Binding the strand surface of a bacterial YaeQ family protein

A surface built from β-strands poses a mixed chemical problem when hydroxyl groups and carboxylates lie beside aromatic and aliphatic side chains. A binder has to cover the nonpolar groups while compensating any polar group that it takes away from water. Here the surface belonged to a bacterial YaeQ family protein, and its partner was a helical minibinder of 76 residues.

Target sequence: MPMALSATIYKANISLSNLSHNHYEDYSLTMAMHPSENEQRMMKRLLCFLLNASENLEFTRGLSTTEEPEIWERSLTGEILHWIEMGEPTLKRIKQAQGKARQVSVYTFNTNTYQEWFEKLKAKLSFKNLAIYYISNESNIELDSLCKKSMQLSCTIEDDSMYLSSDDVMISLKVEKLK

Starting binder: MTFKELIKKEIEDYVLEELKKNGVTSEDLISKALRAVLNIYIFLVKKGINSREEFYKALLEKPEKIARDIIEQARQ

A model of the two together, with the target as the first chain:
């Protein structure tokens, strides 16, 4: 009997210094790489987590369900305070998130397609509680070069710059607010 | 000792003195402050800044900001 596909589990210990939000914390995270994604995509999810890190931010069932984002922050009573979406979601998906959460953030990464995607949506986006960001890699080294089953990472965030590093490798990222 | 190593020591000493002066005794918070300073130092070293003046300019007010942020966190 073949086993059903399961997520691959990664551990990450991160020293986070977010100078823009005065947030200095250590995180010990367990992350799942879903069968439908690769290490690069999982590492992008880590970027989104670190940019929004707070006491109650958590990874969800993500790609396993249409009812959840990949990351959210919830109140003690279960109200969704922050819905964090990745990729190039449809307007329908963004409206779903808006109906369920107090704040929605969309992080997109594809240099070749994001401008066309955003231009198609721009005129239809009037929501005050929506932010949209594009994250680009300013380094010659791919993000998944940091990925190991057990990661020890440092992260510094200041303004629109994000730096993620291990002992050997540093990745410089730019976070551009589109909306 | 290189000028970069001297600067590293200077900014570490500054942050430690500011934390001590403001009553921060938590080893966890002190460690967070020093790691934040070290992360900035390593970043500037890896950028390949080779002059003392440029290195100080890139540091600007960051060590002071880190110290003040950690002091405020300690009050929480």
């Amino acid at each position: 009997m073949p086993m059903a596909l399961s997520a691959t589990i990664y551990k990450a210990n991160i020293s986070l210094s977010n100078l823009s939000h005065n947030h200095y914390e250590d995180y010990s995270l367990t992350m799942a790489m879903h069968p439908s994604e690769n290490e690069q995509r999982m590492m992008k999810r880590l970027l989104c987590f670190l940019l929004n890190a707070s006491e109650n931010l958590e990874f969800t069932r993500g790609l396993s369900t249409t009812e959840e984002p990949e990351i959210w922050e919830r109140s003690l009573t279960g109200e969704i305070l922050h819905w964090i979406e990745m990729g190039e979601p449809t307007l329908k998906r963004i409206k779903q998130a808006q109906g369920k959460a107090r704040q929605v953030s969309v992080y997109t990464f594809n240099t070749n397609t994001y401008q066309e995607w955003f231009e198609k949506l721009k005129a239809k986006l009037s929501f005050k509680n929506l932010a949209i960001y594009y994250i680009s890699n300013e380094s010659n080294i791919e993000l998944d070069s940091l990925c190991k089953k057990s990661m020890q990472l440092s992260c510094t965030i200041e303004d629109d710059s994000m730096y993620l590093s291990s002992d050997d490798v540093m990745i410089s990222l730019k976070v551009e607010k589109l909306k | 000792m290189t000028f970069k190593e001297l600067i590293k020591k200077e900014i570490e000493d500054y942050v430690l003195e500011e934390l001590k002066k403001n009553g921060v005794t938590s080893e966890d918070l002190i460690s967070k402050a020093l790691r934040a300073v070290l992360n900035i130092y390593i970043f500037l070293v890896k950028k390949g800044i080779n002059s003392r003046e440029e290195f100080y300019k890139a540091l600007l007010e960051k060590p002071e900001k880190i110290a003040r942020d950690i002091i405020e966190q300690a009050r929480q």

All structures and binding changes below came from computational predictions for each variant, and none was measured.

At the start, binder helix 2 reached from target Y24, E25 and D26 to target Y163 and M170, while helix 4 met target L19, N22, Y24 and E158. Each set of binder mutations was made in the working design, meaning the best variant so far, and judged against it.

(1) R35->K/F43->L gave a better predicted binder. On helix 2, lysine kept the salt bridge to target D26 and lay against that residue, where arginine had leaned on target S15. Leucine covered target Y163 and M170 as phenylalanine had, and binder K47 gained packing and a hydrogen bond with Y163. Neither mutation could be credited alone, and both entered the working design.

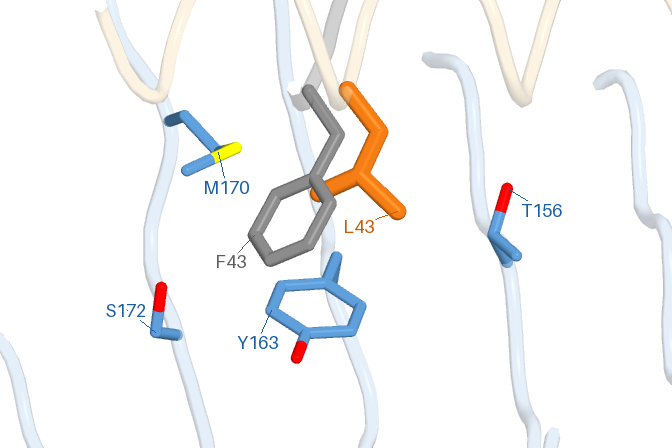
F43->L near target T156, Y163, M170 and S172, with the old side chain gray, the new one orange and target residues blue. Here and below, any dashes link polar atoms that lie close in one sampled model; the text goes by what most predictions agree on, which may be fewer bonds.

(2) N39->D/K47->P was predicted to destabilize the complex greatly. Binder N39 had hydrogen-bonded to target S15, S17 and S154, including the S15 backbone, and K47 had engaged target Y163. The variant could not be placed reliably and was dropped. Aspartate lacks the amide's hydrogen-bond donor and proline can distort a helix, so either might have contributed.

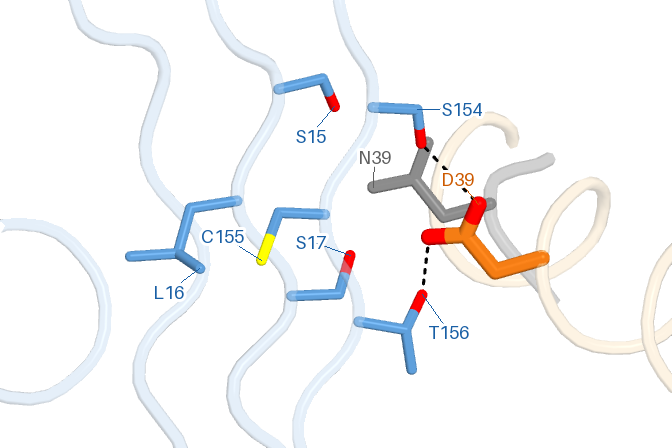
N39->D with target S15, S17, S154 and their neighbours.

(3) With D69->G/I70->Y, the modelled interface deteriorated sharply. On helix 4, D69 had rested against target N22 and Y24 and hydrogen-bonded to the latter, while I70 had grazed Y24. No dependable arrangement emerged, and the pair was set aside. Glycine may have cost both those contacts and helix stability, or tyrosine may have crowded the site.

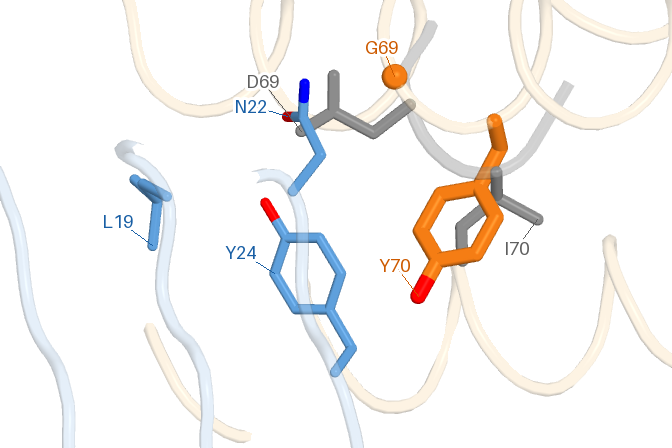
D69->G/I70->Y beside target L19, N22 and Y24.

(4) I66->W made a far poorer predicted binder and was not kept. Isoleucine on helix 4 had sat against target Y24, whereas the variant's position on the target was uncertain. The large indole probably did not fit a space suited to a compact aliphatic group.

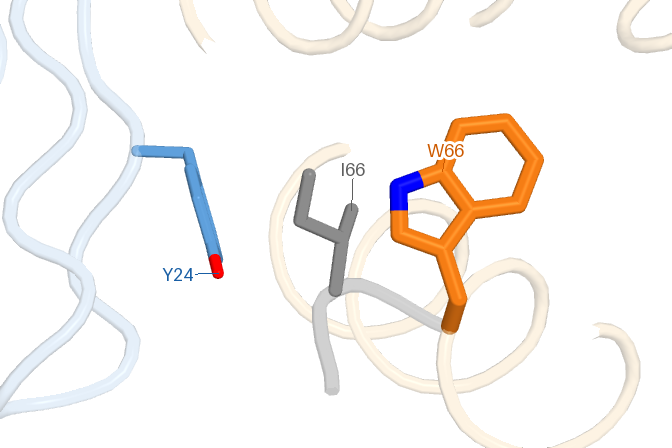
I66->W next to target Y24.

(5) K62->R/I66->N was predicted to weaken binding severely. Binder K62 had lain along target L19 and formed a salt bridge with target E158, but the variant gave no trustworthy contacts to compare. Since arginine preserves the charge, a polar asparagine facing target Y24 was the likelier cause, although this was not isolated. Neither mutation was retained.

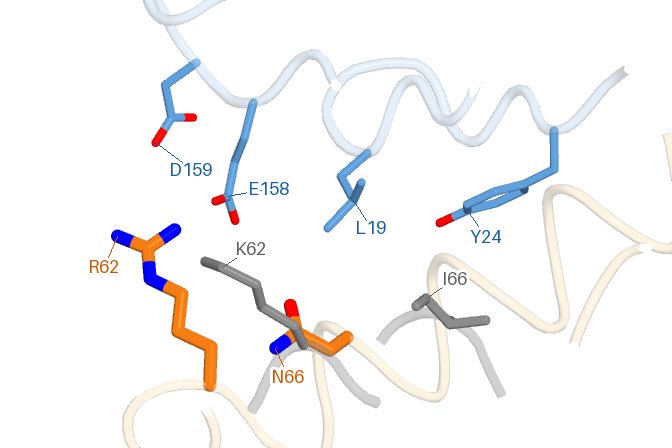
K62->R/I66->N laid onto the earlier design's pose, with target L19, Y24, E158 and D159.

(6) N39->D on its own was predicted to destabilize the complex greatly and was discarded. The binder again lacked a reliable placement, so the proline of design 2 was not needed for such a loss. Aspartate has nearly the shape of asparagine, which suggests that the target's serine cluster needed a hydrogen-bond donor, tolerated a buried charge poorly, or both.

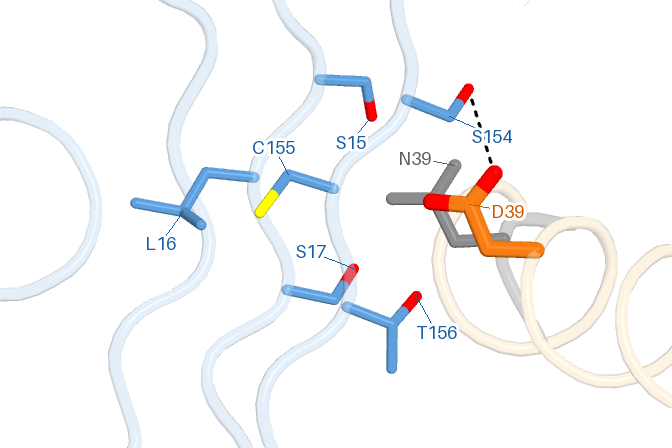
N39->D facing target S15 to S17 and S154 to T156.

(7) After K65->E, the modelled interface deteriorated heavily, and lysine stayed. From helix 4, it had touched target L19 and donated hydrogen bonds to the L19 backbone and target N22. The variant had no convincing binding geometry, plausibly because glutamate cannot donate those bonds and brings negative charge toward an already acidic surface.

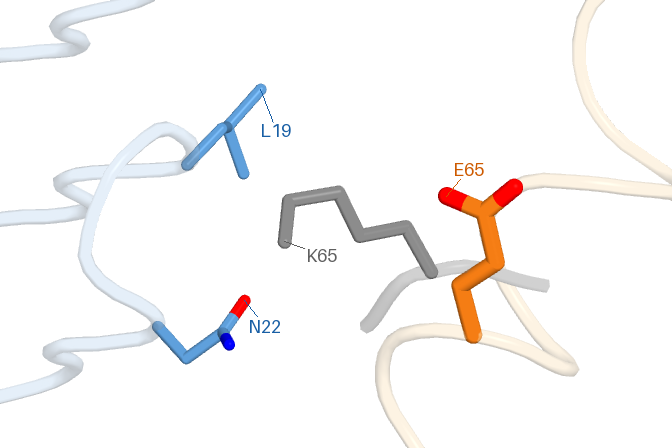
K65->E alongside target L19 and N22.

(8) K47->R/K65->R was a much poorer predicted binder and was also left behind. The lysines had contacted target Y163, L19 and N22, but the arginine variant could not be positioned with confidence. Conserving charge was evidently insufficient. The broader guanidinium group may have fitted poorly at position 65, though position 47 could have shared the blame.

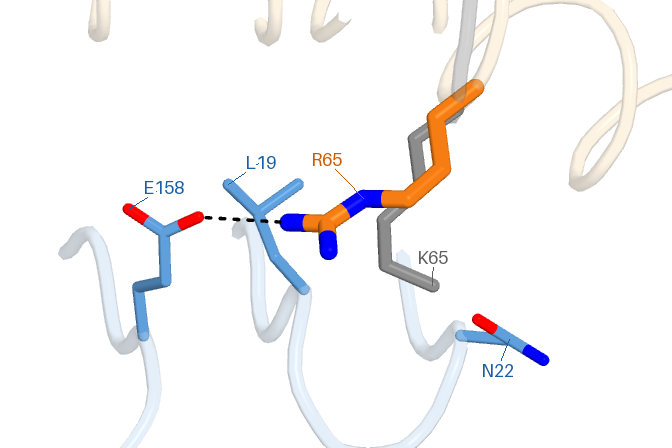
K65->R with target L19, N22 and E158.

(9) K32->H was predicted to weaken binding. Lysine on helix 2 had lain against target Y24 and paired with the charge of target E25. Histidine touched both and hydrogen-bonded to the Y24 backbone, but made no salt bridge. The exchange apparently did not pay, and the working design kept K32.

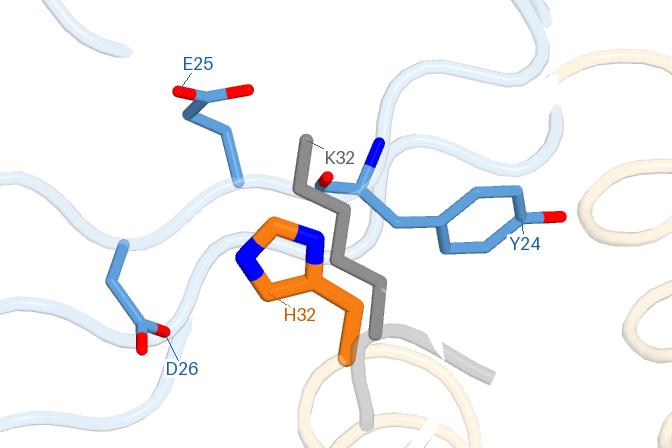
K32->H near target Y24, E25 and D26.

(10) K46->W was predicted to stabilize the complex greatly. Lysine on helix 2 had contacted target S165 and M170 and hydrogen-bonded to the backbone of target S166 and D167. Tryptophan settled against M170 alone, and binder K47 lost its contacts with target Y163. A broad ring over a polarizable methionine may have been worth more than those polar bonds, for which water competes. W46 joined the working design.

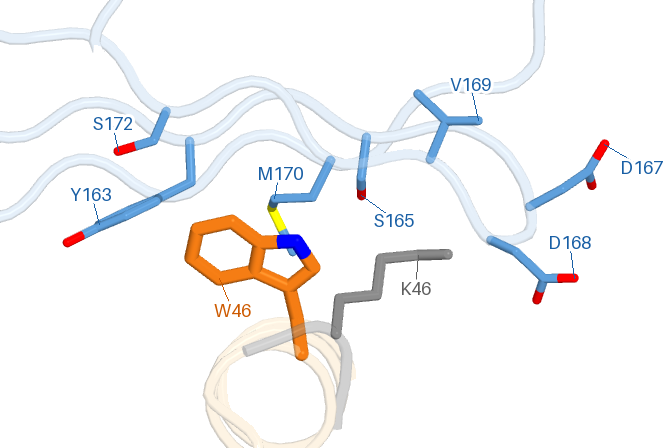
K46->W amid target Y163, S165, M170 and nearby residues.

(11) I42->H/W46->M gave a poorer predicted binder and was not adopted. On helix 2, I42 had brushed target S154, S165 and M170, while histidine found no consistent partner. M46 reached target V169 as well as M170, and binder K47 regained target Y163. Loss of the indole could explain the decline despite these additions, but histidine's share remained unknown.

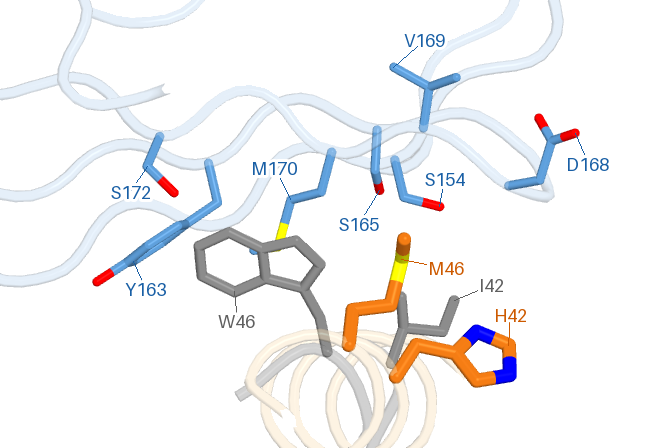
I42->H/W46->M with target residues including S154, S165, V169 and M170.

(12) With K35->Q, predicted binding weakened sharply, so lysine was retained. The neutral glutamine lay against target S15, and the packing and salt bridge with target D26 disappeared. This single mutation pointed to a need for positive charge opposite D26, which the starting arginine had also supplied.

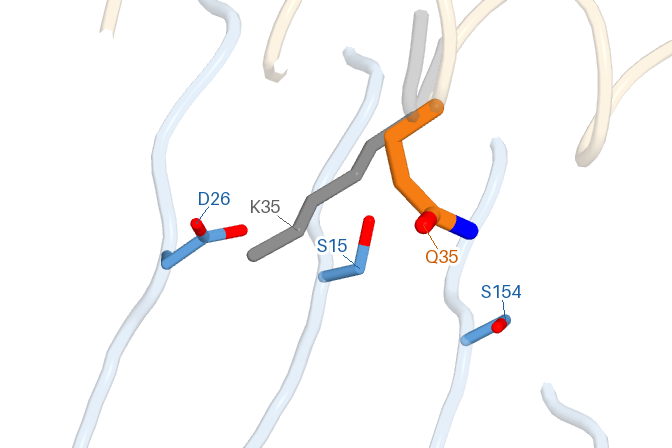
K35->Q beside target S15, D26 and S154.

(13) I40->L/I66->Y was predicted to destabilize the complex severely and was rejected. I40 on helix 2 had only skimmed target L19 and T156, whereas I66 had pressed against target Y24. The new contacts could not be established. Crowding by an aromatic ring at position 66 would agree with design 4, although leucine may have contributed.

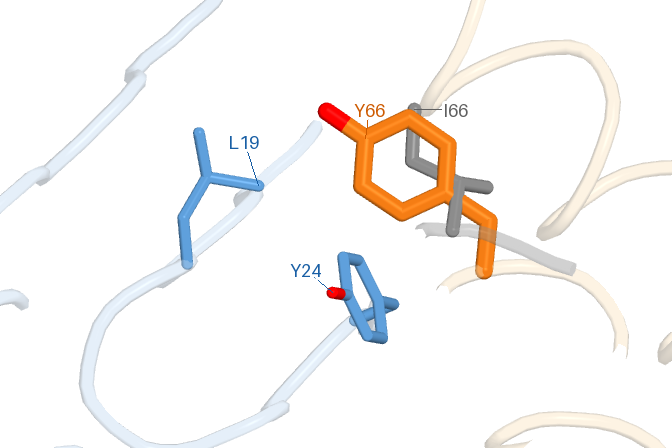
I66->Y near target L19 and Y24.

(14) The modelled interface deteriorated with A36->S, and alanine remained on helix 2. Serine preserved the contact with target Y24 and even added a hydrogen bond to target S17, so the contacts alone did not explain the result. Perhaps stripping water from the hydroxyl cost more than the bond returned.

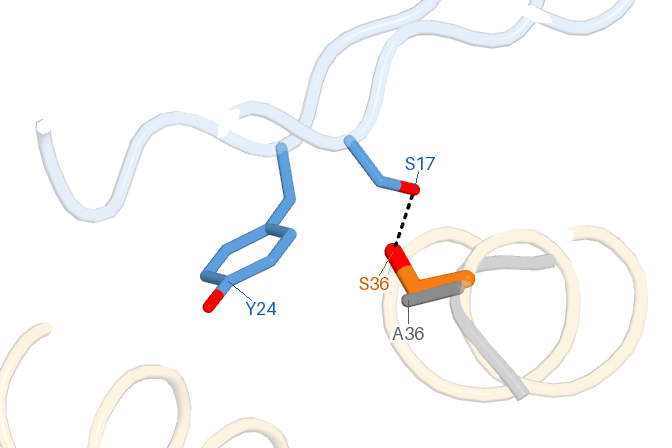
A36->S with target S17 and Y24.

(15) K62->Y left predicted binding about the same. Tyrosine maintained the contact with target L19 and replaced the salt bridge to target E158 with packing and a hydrogen bond. A nonpolar body with a donor at its tip seemed sufficient here, charged or not. With no clear gain, the working design kept K62.

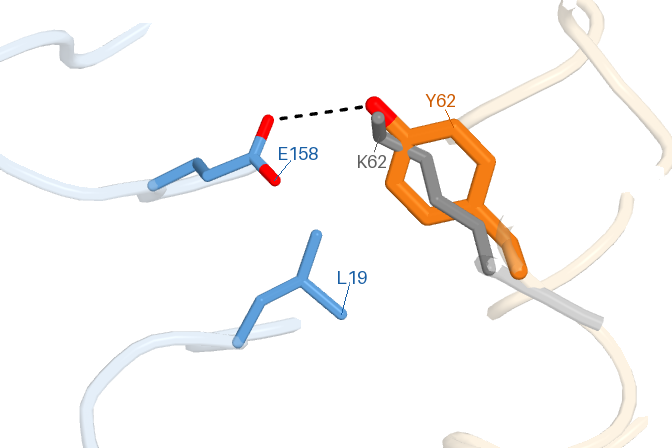
K62->Y alongside target L19 and E158.

(16) N39->Y produced a far poorer predicted binder and went no further. The hydrogen bonds to target S15, S17 and S154 vanished, leaving tyrosine in glancing contact with target T156. Binder I42 gained packing against target M170, which did not make up the loss. As with aspartate, the likely problem was removal of a well-matched amide.

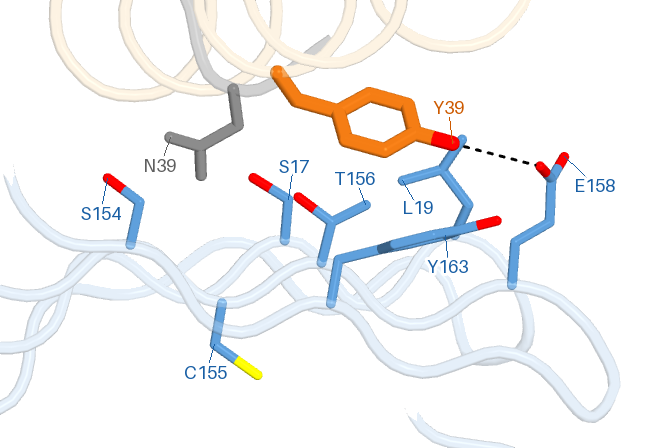
N39->Y among target S17, L19, S154, T156 and surrounding residues.

(17) K35->R/K65->I was predicted to weaken binding greatly, and both lysines stayed. Arginine preserved the packing and salt bridge with target D26. Isoleucine lost the hydrogen bonds to target N22 and the L19 backbone, and scarcely reached target L19 and Y24. Together with design 7, this implicated position 65, without excluding an effect at 35.

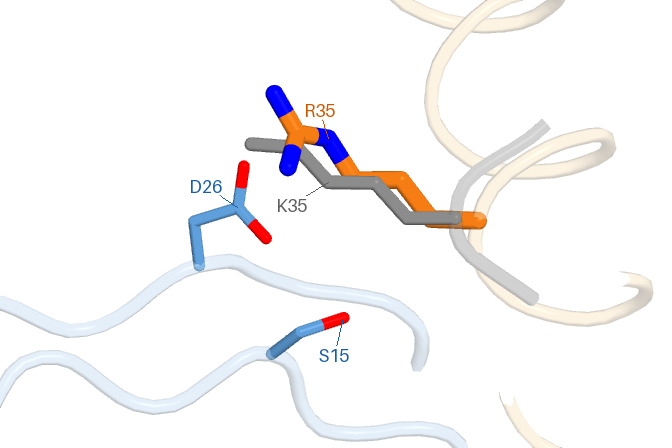
K35->R next to target S15 and D26.

(18) K32->I/I42->M made little difference to the complex's predicted stability and was not carried forward. I32 lay against target Y24 and E25 without the former salt bridge, M42 made only faint contact with target M170, and binder I40 gained packing against target L19. The salt bridge may have been dispensable, or the altered packing may have offset its loss.

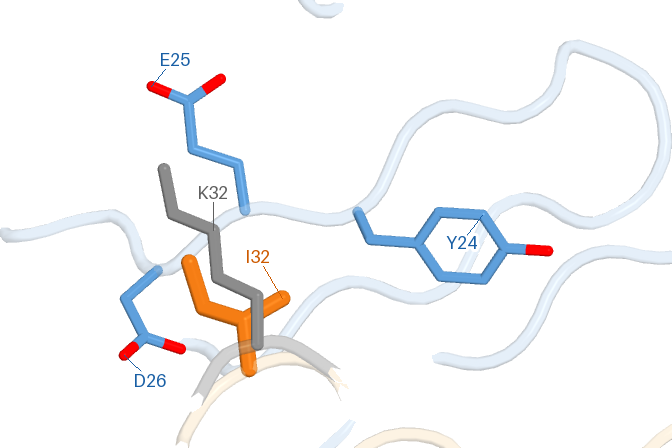
K32->I facing target Y24, E25 and D26.

The best of the series was design 10, which carried R35->K/F43->L/K46->W. It was a far better predicted binder than the start, and its interface was modelled with confidence.

Final binder: MTFKELIKKEIEDYVLEELKKNGVTSEDLISKALKAVLNIYILLVWKGINSREEFYKALLEKPEKIARDIIEQARQ

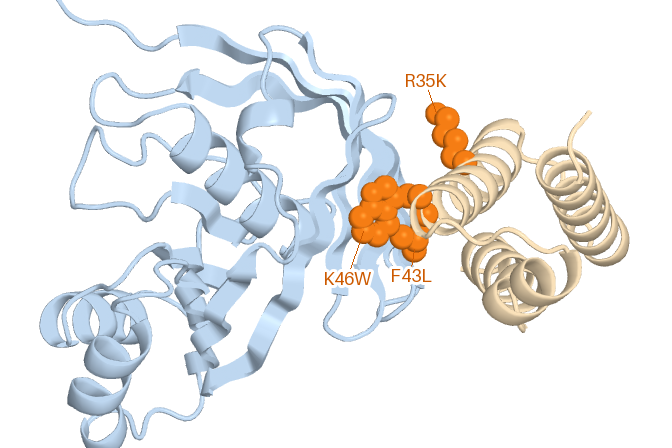
The whole final complex, with the target pale blue, the binder pale orange and the side chains from R35->K/F43->L/K46->W as orange spheres.

On binder helix 2, the predictions favored asparagine at 39 for target S15, S17 and S154, a positive lysine at 35 for target D26, and tryptophan at 46 over target M170. Leucine at 43 covered target Y163, though its benefit was never separated from that of K35. Beside target Y24, alanine was preferred to serine at 36, and lysine to histidine at 32.

On helix 4, they favored lysine at 65 as a donor to target N22 and the L19 backbone, and a compact isoleucine at 66 against target Y24. Binder D69 and I70, tested only together, completed the surroundings of that ring. Position 62 was more permissive, accepting lysine or tyrosine opposite target L19 and E158.

The predictions argued against acidic side chains at 39 or 65, bulky aromatics at 39 or 66, and loss of the charge at 35. An added hydrogen bond was no guarantee of improvement, as this target appeared to favor closely matched polar partners flanked by nonpolar side chains sized to their sites.